Interviewer: What chemical problem does this site pose?

Designer: The target is a response regulator from Planctomycetia, possibly just one domain of it. The site spans helices and loops where greasy side chains lie among acidic and basic ones, so a binder has to cover the former while accommodating both kinds of charge. Every structure and binding effect here is computed, not measured.

Interviewer: The target sequence is: MGNEAIMHYGQTIGRPLEILLVEDSLLDAHTAIAALRDGEINHRLTLVRDGEEALNFLHRVGCFSRAPRPDIILLDLHLPKRDGLSVLKEVKADFSLNEIPVVVLSASDNDADQSACDDLAVESFIRKPVNFDKFVAVIRQLKQRYFLADIVLPT

The starting antibody Fv is: VH: QVQLPESGPRLVKPSETLSLTCSVSGESDSKAFPYFTWIRQHPGKGLEWIGNITQKGYTVYSPSLKTRLTISIDTSKNQFYLRLNSATAADTAVYYCARLDLKKDPSTGEVTIDAVWGQGTTVTVSS VL: DIVMTQSPLSLPVTPGEPASISCRSSQSVVDIDGHTALDWYLQKPGQSPQLLIYLVSNRASGVPDRFSGSGSGTYFTLKISRVEAEDVGVYYCMQNVAGRFTFGQGTKVEIK

We number sequentially along each chain, with H: for heavy, L: for light and no prefix for the target. Does the first step, H:Y58S + L:D31P, make a weaker binder?

Designer: Yes, far weaker in the prediction. In the starting design, H:Y58 in CDR-H2 lies against K92, A93 and L120 and hydrogen-bonds to the D119 backbone, while L:D31 in CDR-L1 touches and hydrogen-bonds to S96. The variant has no reliable pose, and this step cannot divide the blame between the mutations. The starting design remains the current lead.

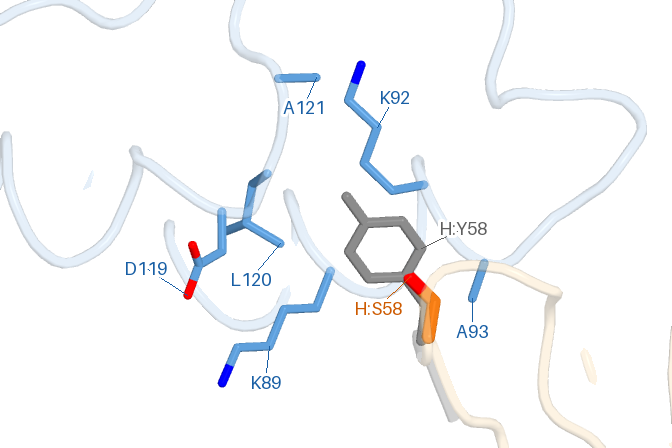
H:Y58S near K92, A93, D119 and L120, with the variant laid onto the earlier pose, the old side chain in gray, the new in orange and target residues in blue. Here and below, any dashes link polar atoms that lie close in one sampled model; the description keeps to bonds found in a majority of the models.

Interviewer: Would you expect H:K104T to loosen the hold?

Designer: Yes, the modelled hold loosens. H:K104 in CDR-H3 sits near the like charge of R69. Threonine removes that pairing, hydrogen-bonds to the R66 backbone and rests against P68, but the binder adopts a different pose. Relieving an apparent repulsion may not pay when the whole fit shifts. Lysine stays.

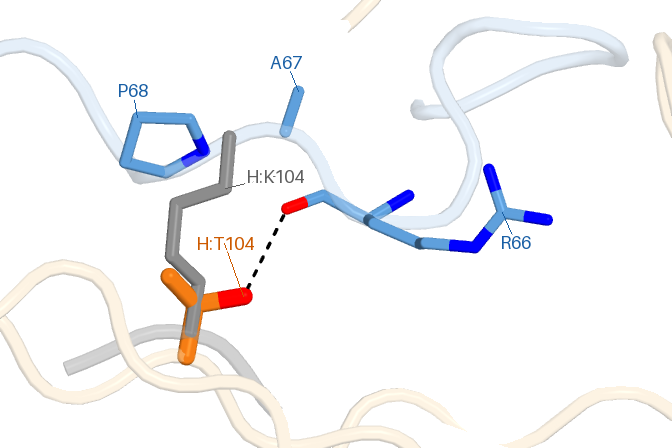
H:K104T beside R66, A67 and P68, with the old binder laid onto the new pose.

Interviewer: Is L:I32T better, worse or the same as the current lead?

Designer: Far worse, as predicted. L:I32 in CDR-L1 nestles among L58, A67, P68, R69, P70, S96 and L97. With the smaller, more polar threonine, no dependable pose emerges, which suggests that this largely nonpolar pocket anchors the binder. We keep isoleucine.

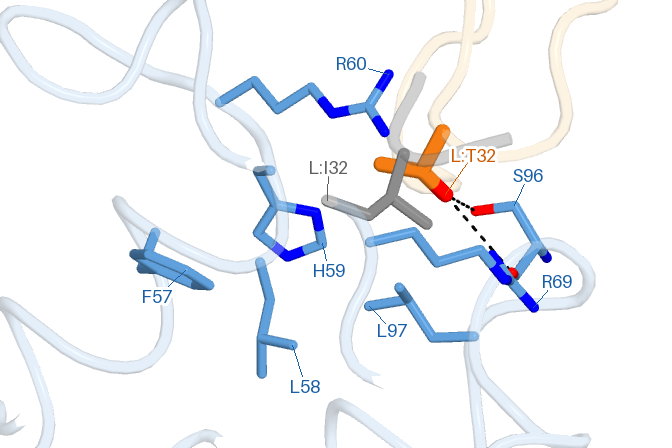
L:I32T among L58, R60, R69, S96 and L97.

Interviewer: Should H:F36Y + L:A37L be avoided?

Designer: No, it boosts predicted binding. H:36 in CDR-H1 makes no lasting target contact as either residue, and L:37 in CDR-L1 goes from none to just grazing S96. Elsewhere, the L:I32 backbone gains a hydrogen bond to R60, while contacts from L:I32 to S96 and from H:Y58 to L120 drop out. The benefit may come from repositioned loops, though neither mutation can be credited alone. The pair becomes part of the current lead.

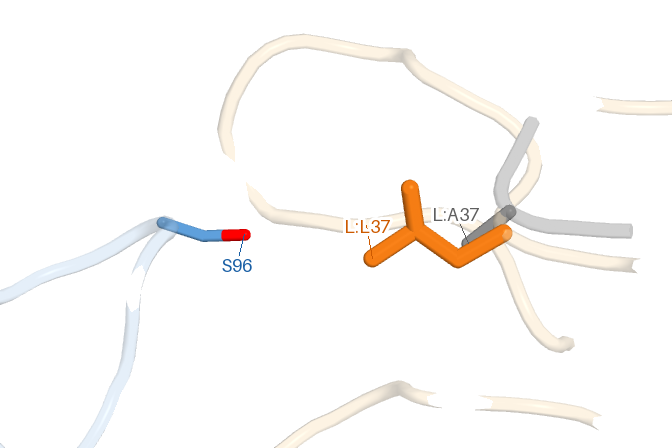
L:A37L next to S96.

Interviewer: Does H:L100I raise, lower or preserve binding?

Designer: It roughly preserves computed binding. Neither isomer at this CDR-H3 position keeps any contact with the target, so moving the branch point probably changes little at the interface. Leucine remains.

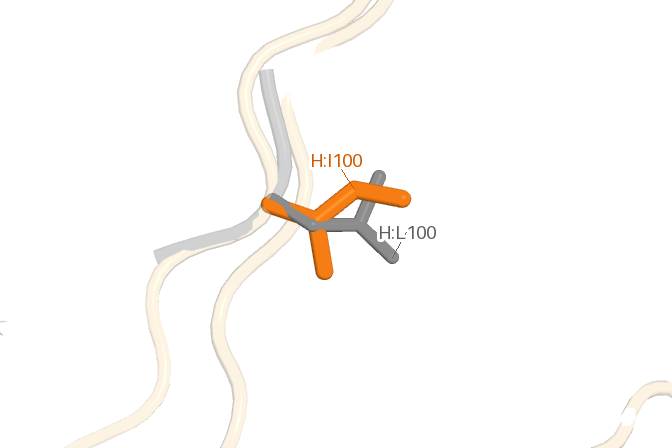
H:L100I, with no target residue close enough to draw.

Interviewer: Would L:D31P by itself strengthen the grip?

Designer: No, the predicted grip weakens sharply. Proline loses the aspartate's hydrogen bond and packing with S96, and its neighbor L:I32 comes away from L58, R60 and A67. A new L:I32 contact with S96 and a hydrogen bond from H:Y35 to the A93 backbone don't compensate. Proline restricts the backbone and has no polar side chain, so it probably distorts the loop that presents the isoleucine. That could be enough to explain the first step too. Aspartate stays.

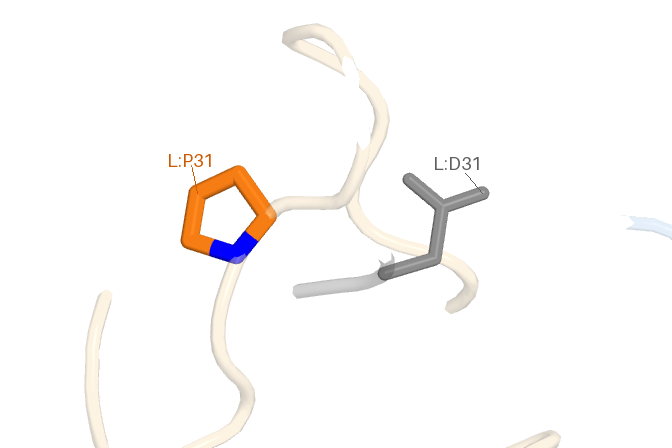
L:D31P, with the old binder laid onto the new pose and no target residue close enough to draw.

Interviewer: I wonder whether H:V111I makes a weaker binder.

Designer: Not weaker, just about equivalent in the model. Both side chains reach from CDR-H3 to the ring of F95. The extra carbon finds no new partner, so the current lead keeps valine.

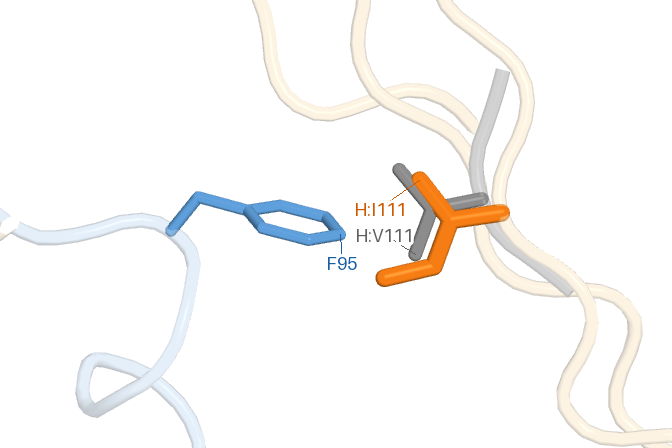
H:V111I against F95.

Interviewer: Would L:I32T loosen the hold now that the current lead carries H:F36Y + L:A37L?

Designer: Yes, the expected loss is again large. This time there is a pose to inspect. Threonine retains the backbone hydrogen bond to R60 and the packing against L97, but gives up packing with L58, R60, A67, P68 and R69. H:Y35 gains a hydrogen bond to the A93 backbone, to little avail. Filling the pocket seems to be what counts, and isoleucine stays.

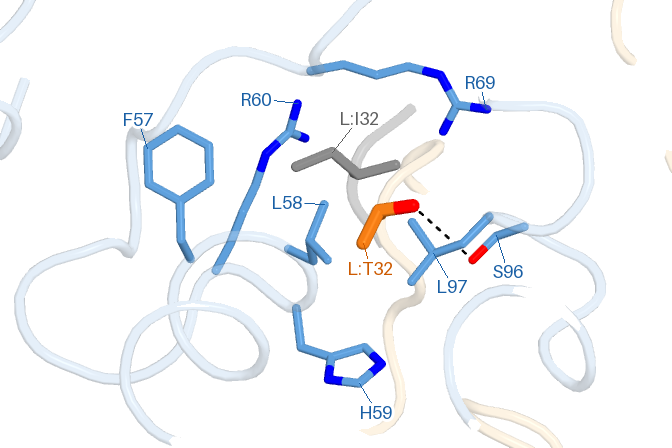
L:I32T with L58, R60, R69 and L97 around it.

Interviewer: How does L:G99A compare with the current lead?

Designer: It is predicted to bind better. Glycine and alanine at this CDR-L3 position both merely brush A93 and D94, so the contacts don't explain the gain. Alanine allows fewer backbone conformations and might steady the loop. It is carried forward.

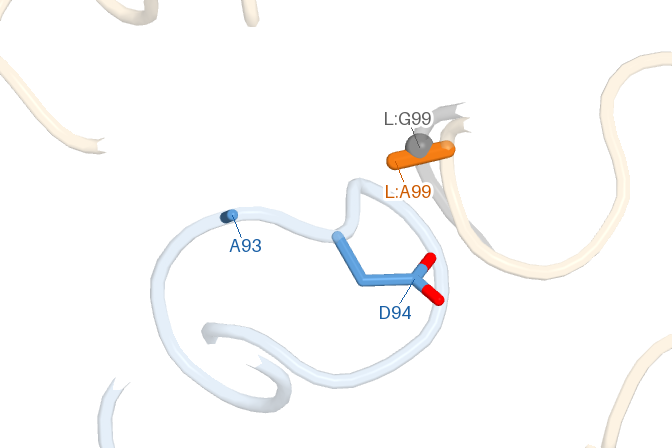
L:G99A beside A93 and D94.

Interviewer: Is L:D33N + L:N96G one to avoid?

Designer: No, modelled binding improves. L:33 in CDR-L1 trades its salt bridge with R69 for hydrogen bonds to R69 and the S96 backbone, which suits an amide that can both donate and accept. L:96 in CDR-L3 has no steady target contact before or after. Meanwhile, H:K104 leaves R69 and forms a salt bridge with E99, the L:D31 backbone hydrogen-bonds to R60, and L:A99 settles against D94. The gain may be spread across this network, and it belongs to the pair. Both mutations join the current lead.

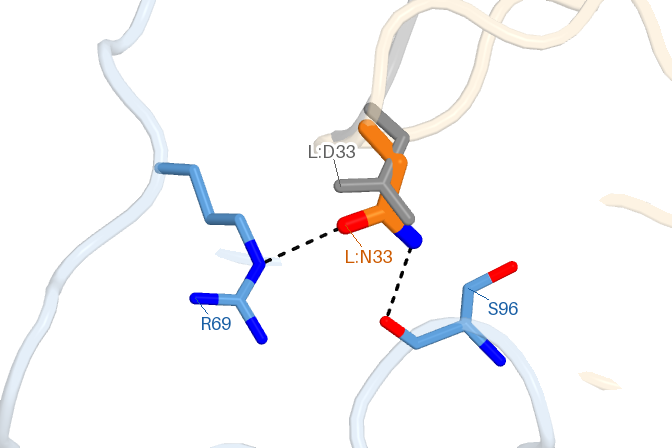
L:D33N with R69 and S96.

Interviewer: Tell me whether H:K104W + L:V97N raises, lowers or preserves binding.

Designer: It lowers predicted binding a great deal. Tryptophan is bulky and cannot replace the lysine's salt bridge with E99, while L:V97 in CDR-L3 only skims H59. The lost charge pair is a plausible cause, but with two mutations and no trustworthy pose, that is uncertain. Neither is kept.

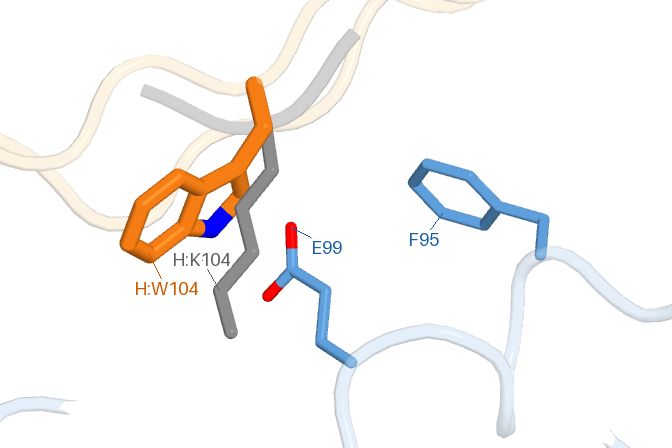
H:K104W near F95 and E99, with the variant laid onto the earlier pose.

Interviewer: Would H:L102F strengthen the grip?

Designer: No, the computed grip stays roughly where it is. Leucine and phenylalanine at this CDR-H3 position both lie against F95. Nonpolar contact seems sufficient there, with no evident bonus for a second ring. We retain leucine.

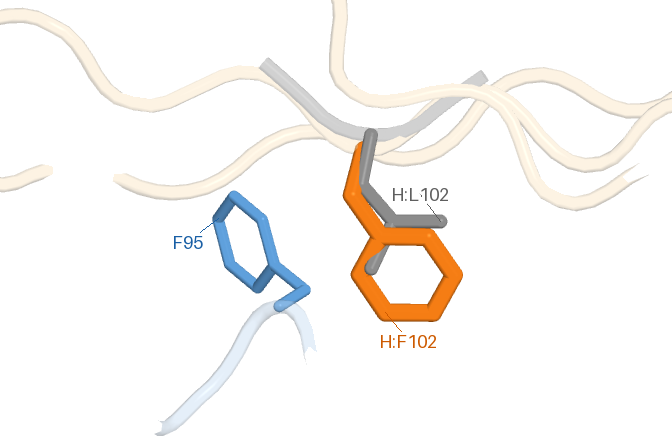
H:L102F against F95.

Interviewer: Might L:I32D make a weaker binder?

Designer: Yes, it is predicted to be much weaker. Aspartate forms salt bridges with R60 and R69 and a backbone hydrogen bond to R60, and it still touches R69 and L97. L:N33 also gains packing on R69. But the packing with L58, R60, A67, P68 and P70 goes, and L:D31 loses its hydrogen bonds to R60 and S96. Despite the flanking arginines, charge pairs apparently cannot repay the lost nonpolar contact and the cost of stripping water from a carboxylate. Isoleucine stays.

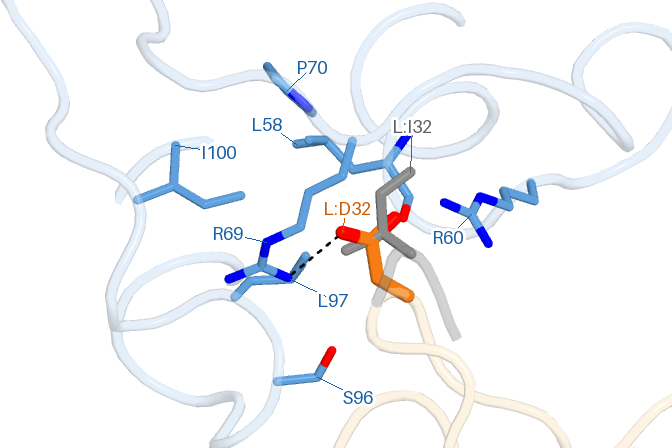
L:I32D among L58, R60, R69, P70 and L97.

Interviewer: Do you expect H:Y58L to loosen the hold?

Designer: No, the modelled hold is about unchanged. In the current lead, tyrosine covers K92, A93 and L120 and hydrogen-bonds to the L120 backbone. Leucine loses that bond, but keeps all that packing and reaches K89 too. A sizeable nonpolar side chain appears to be enough. With no gain, tyrosine remains.

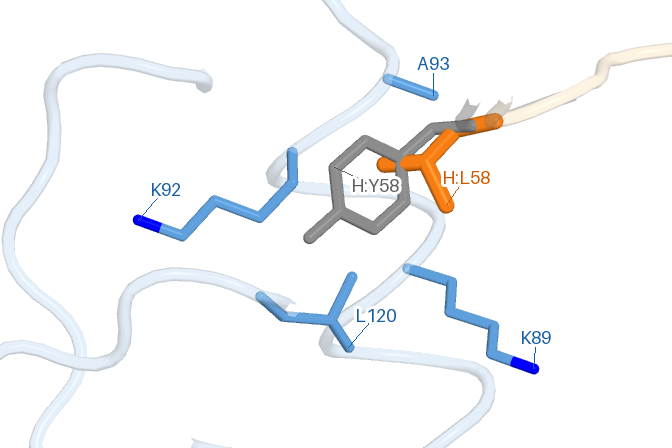
H:Y58L beside K89, K92, A93 and L120.

Interviewer: Which design comes out best overall?

Designer: The one carrying H:F36Y + L:D33N + L:A37L + L:N96G + L:G99A. It is predicted to bind far better than the starting design, with a confidently modelled interface.

Its sequence is: VH: QVQLPESGPRLVKPSETLSLTCSVSGESDSKAFPYYTWIRQHPGKGLEWIGNITQKGYTVYSPSLKTRLTISIDTSKNQFYLRLNSATAADTAVYYCARLDLKKDPSTGEVTIDAVWGQGTTVTVSS VL: DIVMTQSPLSLPVTPGEPASISCRSSQSVVDINGHTLLDWYLQKPGQSPQLLIYLVSNRASGVPDRFSGSGSGTYFTLKISRVEAEDVGVYYCMQGVAARFTFGQGTKVEIK

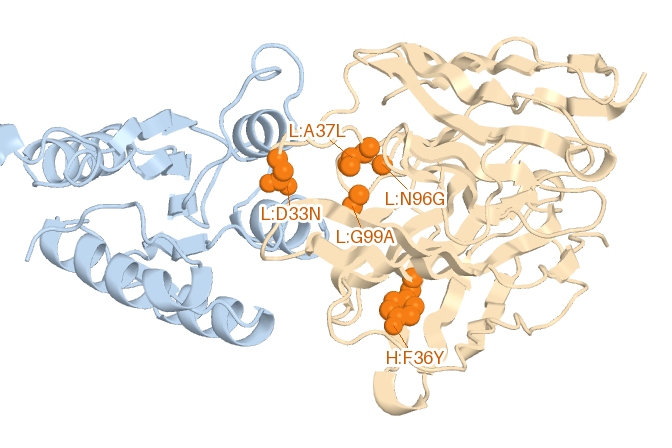
The whole final complex, with the target in pale blue, the binder in pale orange and side chains that differ from the start as orange spheres.

Interviewer: So what does this target want from a binder?

Designer: The predictions favor a hydrophobic anchor, L:I32, in the pocket lined by L58, R60, A67 to P70 and L97, flanked by hydrogen bonds from L:D31 and L:N33 to S96, R60 and R69. They also favor nonpolar cover over F95. H:F33 and H:Y35 supply some, though neither is varied here, and H:L102 and H:V111 add more, with no benefit from the larger replacements tried. Tyrosine or leucine serves at H:58, against K92, A93 and L120.

Among the charges, H:K104 pairs with E99, and the untested L:R100 with E90. Away from the main contacts, the predictions favor alanine over glycine at L:99, along with H:Y36 and L:L37 together, and L:G96 alongside L:N33. They argue against proline at L:31, threonine at H:104, and polar or acidic replacements at L:32, even one that offers new salt bridges.